Side-chain preferences of an antibody Fv against RNA polymerase subunit omega

The omega subunit of DNA-directed RNA polymerase from Clostridium acetobutylicum presents a chemically mixed surface, with hydrophobic side chains set among charged ones and much of it in loops. A binder has to cover the nonpolar groups without depriving the nearby charges and backbone of polar partners. Every structure and effect described here comes from computational prediction, and none has been confirmed by experiment.

Target sequence: MNNSMISPSVVDLKAKTGDRYSLVVITSKRARQIIAGEEPLVDIESNKALTIAINEVDQDKIKFDLPIEGIN

Starting Fv: VH: QVQLVQSGAEVKKPGASVKVSCKASGYTSIFDYMNWVRQAPGQGLEWMGNIFLPRGKTNYNEKFKNRVTMTRDTSTSTVYMELSSLRSEDTAVYYCARSRQIIIPYWGQGTLVTVSS VL: DIVMTQSPDSLAVSLGERATINCKSSQSLYDSNFGKNFLTWYQQKPGQPPKLLIYWASTRASGVPDRFSGSGSGTDFTLTISSLQAEDVAVYYCQNSYDYPLTFGGGTKVEIK

This is the structural model for those sequences.
């Protein structure tokens, strides 16, 4: 059984990365790493690399190059 | 300038609940987390959890998971942390602390919560 | 949970001398995808909230004087104050900023000798 019934929405995930292009770039890069044999950072019932990467972003497992300090 | 202003000190009896507020000014809330960190007198820092401000998703430290609730009111730029079933060891200064991710640059002034019989 | 262990618990250093604080994590804080160690240092003076000092193990936060430097990688990290000033009297905390729950070291109190 796959947990996709409560899968993160694109709108919710864009809020974490700052924009849609950043989300696509981050998840695509991570999915290729998983395909290449890197271990998933989340425990979900899917072997689809992009689904795994999306859940990694939702669970705050992926670090982003966003300003730590600065104008809010 | 970012400012986090917390509600005033509280005195509670064991078994009660406390709800501390943290009002933010000088920023937008669309990409940030509000963290809660406590510090017992003379002790170190303890992370209680955070809330992702745009969507209200919470991440709780397992130690507090059954007793803590974090909520936000985006219309007033205010975050709340409620801790229930208070014990004397919950006596601490409670800080709200804002982060863009998991590194925390901005801290409120702290709220002393005293739990005594 | 990632356990953060600081040493020493306290130290006394003469004005103008070097203070060195160590922090060890129970797991690596290095993120190979991002290329940084997610170890953060805070300074806390009495009656004040913590203040961000160093992040990514070695990057000084804005407004932090050059005498503060961070080093280390993986599980072993060091905060150095190259020439201690009176205003540096504080408790210093390292923090795991790699994974939840975010955990802190026990703190190191720095005093003027």
């Amino acid at each position: 059984m796959n947990n996709s019934m409560i899968s993160p929405s694109v709108v919710d995930l864009k809020a974490k990365t700052g924009d849609r292009y950043s989300l696509v770039v981050i998840t695509s890069k991570r999915a290729r790493q998983i395909i290449a044999g890197e271990e998933p950072l989340v425990d979900i019932e899917s072997n689809k690399a992009l689904t795994i990467a999306i859940n990694e972003v939702d669970q705050d497992k992926i670090k982003f190059d966003l300003p730590i300090e600065g104008i809010n | 300038q970012v400012q986090l202003v917390q509600s005033g000190a509280e005195v509670k009896k064991p078994g009660a609940s406390v709800k501390v507020s943290c009002k933010a000014s000088g920023y937008t809330s669309i990409f940030d987390y509000m963290n809660w960190v406590r510090q017992a007198p003379g002790q170190g820092l303890e992370w209680m959890g955070n809330i992702f401000l745009p969507r209200g998703k919470t991440n709780y430290n397992e130690k507090f998971k059954n007793r803590v609730t974090m909520t936000r009111d985006t219309s007033t730029s205010t975050v709340y942390m409620e801790l229930s079933s208070l014990r004397s060891e919950d006596t601490a200064v409670y800080y709200c602390a804002r982060s863009r991710q998991i590194i925390i640059p901005y801290w409120g002034q702290g709220t002393l919560v005293t739990v005594s019989s | 949970d990632i356990v953060m262990t600081q040493s020493p618990d306290s130290l006394a250093v003469s004005l103008g001398e070097r203070a060195t604080i160590n922090c060890k994590s129970s797991q690596s804080l290095y993120d190979s995808n991002f290329g940084k160690n997610f170890l953060t240092w805070y300074q806390q003076k009495p009656g004040q909230p913590p203040k961000l000092l160093i992040y990514w193990a070695s990057t000084r936060a804005s407004g932090v004087p050059d005498r503060f430097s961070g080093s280390g990688s993986g599980t072993d990290f060091t905060l150095t104050i190259s020439s201690l000033q009176a205003e540096d009297v504080a408790v210093y905390y390292c923090q795991n900023s790699y994974d939840y729950p975010l955990t802190f070291g026990g703190g190191t109190k720095v005093e003027i000798k």

Residues are numbered sequentially along each chain, and antibody positions are labelled heavy or light. Each variant is built on and compared with the reference, the best design so far, which is initially the starting Fv.

With heavy R100→L, the reference is predicted to remain the better binder. This CDR-H3 arginine lies against target L66 and hydrogen-bonds to the backbone of target P67. Leucine offers a nonpolar surface but no side-chain donor, so losing that bond may be the cost. The variant cannot be placed reliably on the target, which leaves its contacts unknown.

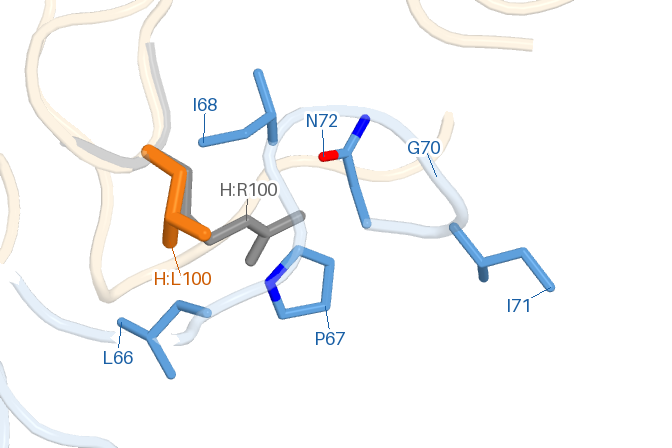
Heavy R100→L laid onto the reference pose near target L66, P67 and I68, with the old side chain gray, the new one orange and target residues blue. Here and below, any dashes link polar atoms that lie close in one sampled model; some don't hold up in repeat predictions, and the text doesn't count them.

Light F38→R, in CDR-L1, is probably a worse binder according to the prediction. The phenylalanine rests against target K63, whose long aliphatic stem suits a ring. Arginine would bring a positive charge up to that lysine, a plausible source of repulsion, although no dependable binding mode emerges to show it.

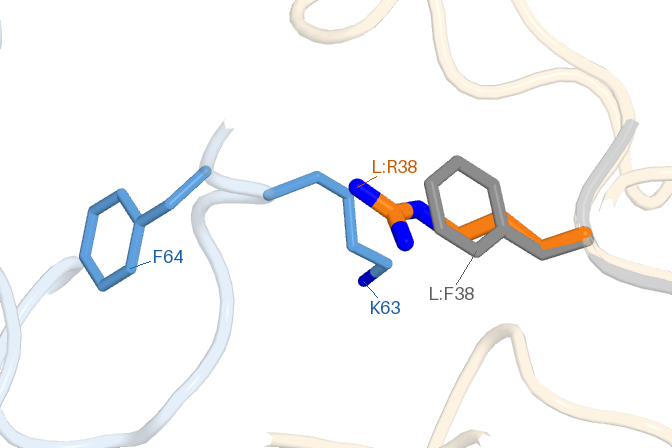
Light F38→R laid onto the reference pose beside target K63 and F64.

Heavy Y33→W lowers the predicted affinity. The CDR-H1 tyrosine both touches target D60 and hydrogen-bonds to it. Tryptophan is larger and carries its donor in a different place, so it may be unable to do both. Its actual placement is uncertain.

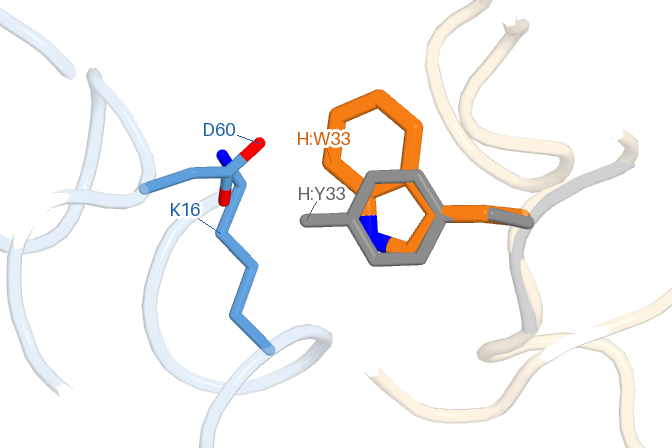
Heavy Y33→W laid onto the reference pose near target K16 and D60.

For light N33→R, the computed verdict on binding is unfavorable. The CDR-L1 asparagine forms a hydrogen bond with target Q33. Arginine can also donate such bonds, but its length and charge may fit poorly where a short amide sits. The modelled complex is too uncertain to settle the point.

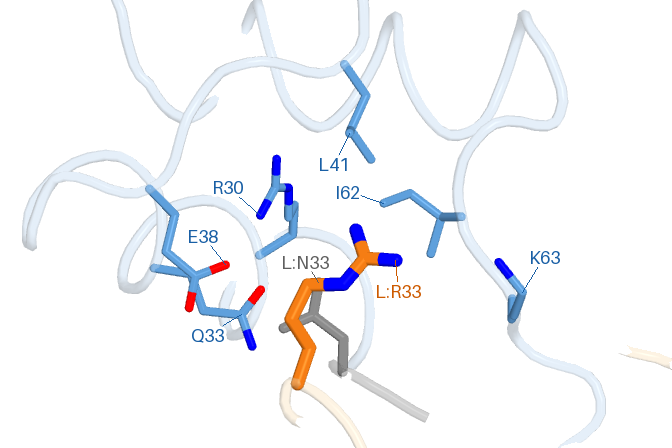
Light N33→R with target R30, Q33, E38 and K63 nearby.

Heavy Y33→K + R98→H + Q101→M + I103→H gives a worse predicted binder. Besides the tyrosine that meets target D60, this replaces three CDR-H3 residues. Heavy R98 only grazes target N72, heavy Q101 lies against target F64 and bonds to its backbone, and heavy I103 contacts target I68. Methionine cannot donate the glutamine's bond, and histidine is a more polar partner for an isoleucine. No trustworthy pose results, and the loss cannot be assigned to any single mutation.

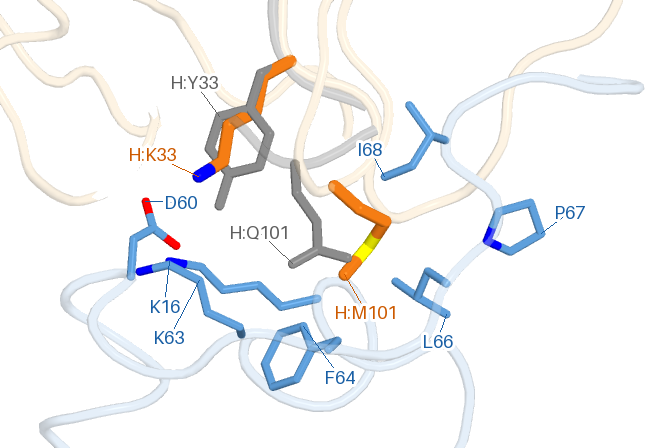
Heavy Q101→M and Y33→K laid onto the reference pose, with target D60, K63, F64 and I68.

With heavy R98→P, the reference is expected to be roughly matched as a binder. The marginal contact with target N72 disappears and the pose shifts. Heavy Q101 gains a hydrogen bond to the backbone of target I62, while heavy K57 and Y106 lose theirs to the backbones of target D58 and G70. Heavy K57 also moves away from the like charge of target K16. These changes may offset one another, and the reference is retained.

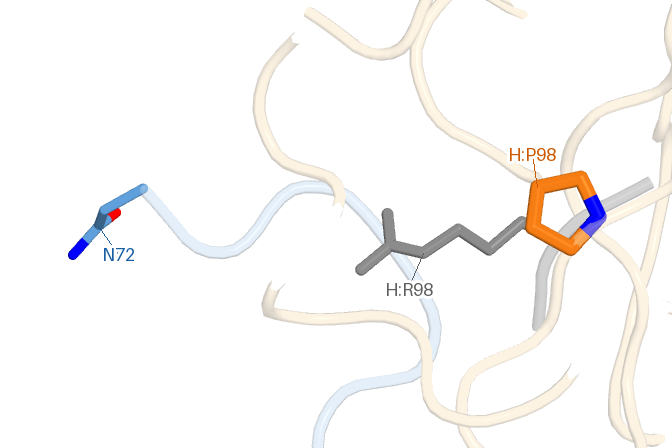
Heavy R98→P near target N72.

Light F34→L is probably a better binder by prediction. At this CDR-L1 position, leucine lies against target K63, F64 and D65, just as phenylalanine does. Elsewhere, heavy K57 loses its bond to the backbone of target D58. The contacts do not explain the gain, though a smaller, more adaptable side chain may fit this stretch more comfortably. This variant becomes the reference.

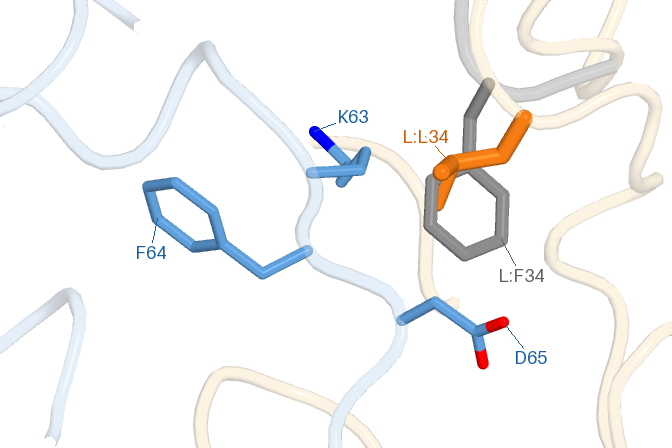
Light F34→L against target K63, F64 and D65.

Heavy F31→Y leaves the predicted affinity about unchanged. In the current reference this CDR-H1 phenylalanine touches target A15, whereas the tyrosine is modelled against target I71. The ring exchanges one nonpolar partner for another with no evident benefit from its hydroxyl, and the mutation is not kept.

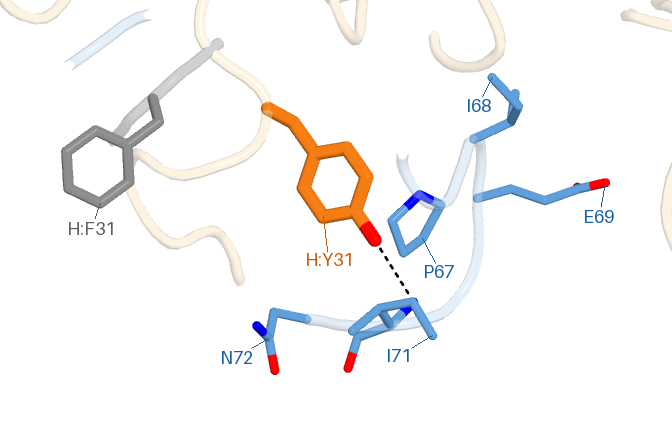
Heavy F31→Y with the earlier binder laid onto the new pose, near target P67, I68 and I71.

For light L34→W, the predicted effect on binding is strongly unfavorable. The leucine's contacts with target K63, F64 and D65 give way to a complex with no reliable arrangement. Leucine ranks above phenylalanine here and tryptophan falls far below leucine, which suggests limited room for a bulky, rigid ring.

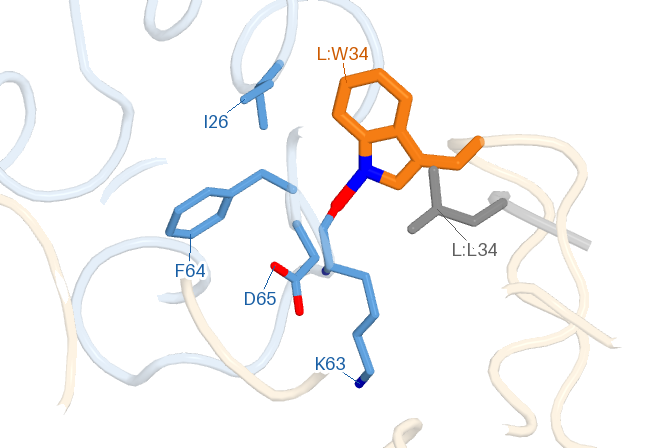
Light L34→W with target I26, K63, F64 and D65.

Heavy R55→T makes no appreciable change to predicted binding. The CDR-H2 arginine forms a salt bridge with target D12, and threonine keeps contact with that residue without the charge pairing. The bridge therefore seems to contribute little in this pose, as is common for ion pairs exposed to water. The reference keeps its arginine.

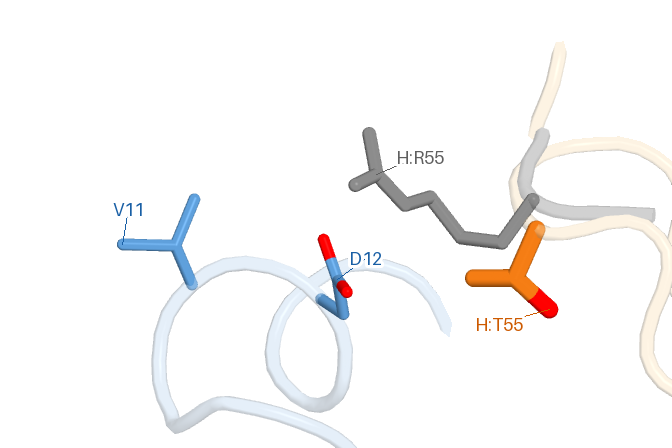
Heavy R55→T beside target V11 and D12.

With heavy T28→E + F31→Y + I102→G + light S62→T, the reference is predicted to be outperformed by a large margin. Heavy position 31 leaves target A15 and settles against target I26, F64 and L66, a hydrophobic group well suited to an aromatic ring. Heavy I30 gains contact with target S22 and L23, and heavy Q101 with target I68. In CDR-L2, light T62 keeps the serine's backbone bond to target E69 and adds a side-chain bond. Heavy positions 28 and 102 remain peripheral, the former passing from target N72 to D19 and the latter from target K63 to D60.

CDR-H2 also has new partners, with heavy F52 against target L23, V57 and D58, and heavy R55 now forming its salt bridge with target D58. Greater burial of nonpolar surface plausibly underlies the gain. Heavy F31→Y is neutral alone, however, so no single mutation can be credited. All four are carried into the new reference.

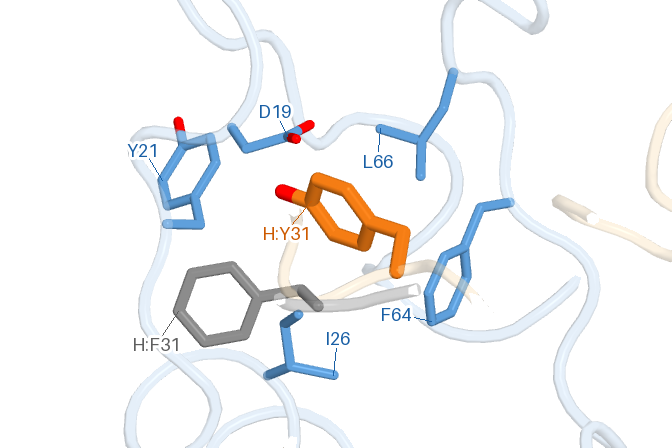
Heavy F31→Y with the earlier binder laid onto the new pose, among target D19, Y21, I26, F64 and L66.

Heavy F52→Y + R55→N + light Y55→W + Y98→F is probably a worse binder in the modelled comparison. The pose shifts, taking heavy position 52 from target L23, V57 and D58 to the backbone of target A15 and K16, where the tyrosine makes hydrogen bonds. Heavy N55 touches target D12, giving up the arginine's contacts with target L23 and I54 and its bridge to target D58. The framework residue light W55 retains target I68 but not E69, while light F98 in CDR-L3 holds target K63 as before.

Heavy I30 loses target S22 and L23, heavy Y31 loses target I26, and heavy K57 again approaches the like charge of target K16. New hydrogen bonds, including one from heavy Y31 to the backbone of target T17, apparently do not repay the lost hydrophobic contact. Which mutation drives the shift is unresolved.

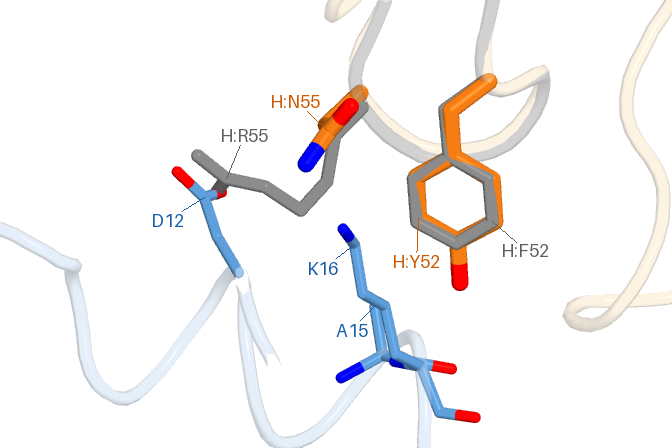
Heavy F52→Y and R55→N with the earlier binder laid onto the new pose, near target D12, A15 and K16.

Heavy S29→N + Y31→V + R100→G + light L34→F sharply lowers the predicted affinity. In a shifted pose, heavy N29 and V31 form backbone-to-backbone bonds with target L23 and Y21, respectively. The valine keeps the tyrosine's contacts with target I26 and F64, loses L66, and adds Y21, L23 and V57. Against this, heavy G100 gives up the arginine's hold on target P67 and I68, heavy I30 leaves target S22 and L23, and heavy Y33 loses its bond to the backbone of target D60. Light F34 touches the same residues as leucine. The changes at heavy 100 and light 34 are plausible contributors, given the earlier single variants, but are not isolated here.

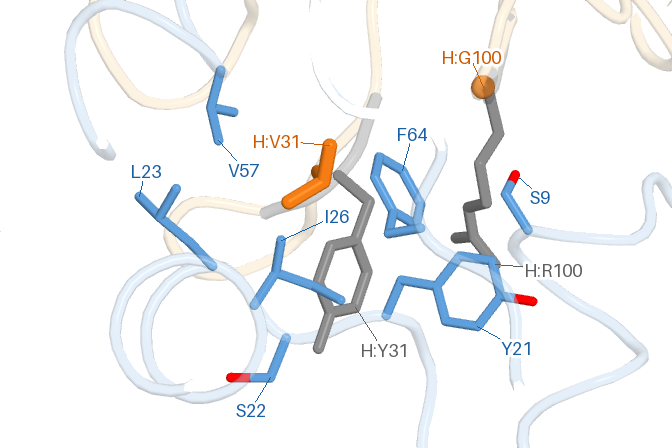
Heavy Y31→V and R100→G with the earlier binder laid onto the new pose, near target Y21, L23, I26, V57 and F64.

For heavy F52→Y alone, the computed verdict is favorable. The ring keeps contact with target V57 and releases target L23 and D58. Heavy I30 exchanges target L23 for I26, and heavy Y33 loses its bond to the backbone of target D60. No hydrogen bond from the new hydroxyl is evident, so the contacts leave the gain unexplained. The same mutation appears in an unfavorable combination above, showing that a group can conceal a useful member. This variant becomes the reference.

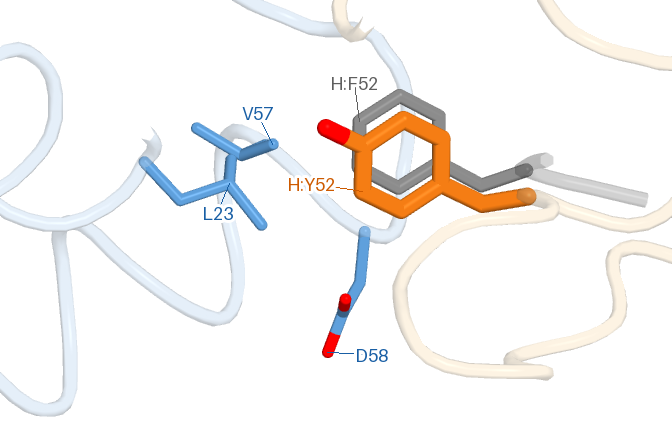
Heavy F52→Y near target L23, V57 and D58.

Heavy R100→Y gives a far worse predicted binder. Tyrosine preserves the contacts with target L66 and I68 and adds target I71, but the hydrogen bond to the backbone of target P67 is gone. The light chain also loosens, as light W56 loses target I68, light Y55 loses target E69, and light T62 loses its backbone bond to that glutamate. New contacts of heavy Y52 with target D58 and heavy P105 with target I68 do not compensate. Together with the leucine and glycine variants, this suggests that the position needs arginine's combination of a flexible stem and a hydrogen-bonding tip.

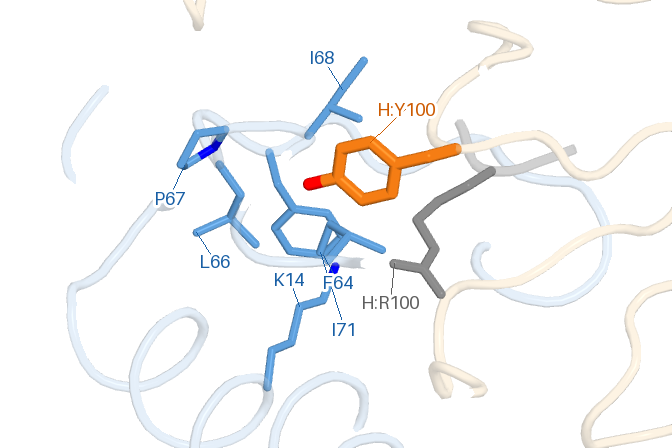
Heavy R100→Y with target L66, P67, I68 and I71.

The best design overall carries heavy T28→E + F31→Y + F52→Y + I102→G + light F34→L + S62→T. It is predicted to bind far better than the starting Fv, with moderate confidence in the modelled interface.

Final Fv: VH: QVQLVQSGAEVKKPGASVKVSCKASGYESIYDYMNWVRQAPGQGLEWMGNIYLPRGKTNYNEKFKNRVTMTRDTSTSTVYMELSSLRSEDTAVYYCARSRQGIIPYWGQGTLVTVSS VL: DIVMTQSPDSLAVSLGERATINCKSSQSLYDSNLGKNFLTWYQQKPGQPPKLLIYWASTRATGVPDRFSGSGSGTDFTLTISSLQAEDVAVYYCQNSYDYPLTFGGGTKVEIK

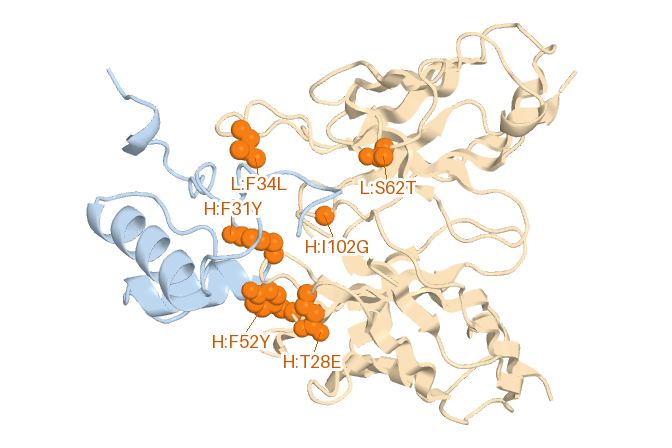
The whole final complex, with the target pale blue, the binder pale orange and side chains that differ from the start shown as orange spheres.

The predictions favor a binder that follows the target loop from D60 to E69 while covering the adjacent hydrophobic surface. Along the loop, they favor arginine at heavy 100 for the backbone of target P67, and leucine at light 34 and phenylalanine at light 38 around target K63. Tyrosine at heavy 33 and a short amide at light 33 are each preferred to the replacements tried. Heavy Q101 bonds to the backbone of target F64, heavy I103 and light Y55 and W56 meet target I68, and light T62 bonds to target E69, although their individual contributions are not isolated.

On the hydrophobic surface, the favored arrangement has heavy I30 against target I26, heavy Y31 against target L13, I26, F64 and L66, and heavy Y52 against target V57, with heavy R55 pairing with target D58. The predictions argue against tryptophan at light 34 or heavy 33, arginine at light 33 or 38, replacement of heavy R100, and combinations that draw the heavy-chain loops off this surface, even when they add hydrogen bonds.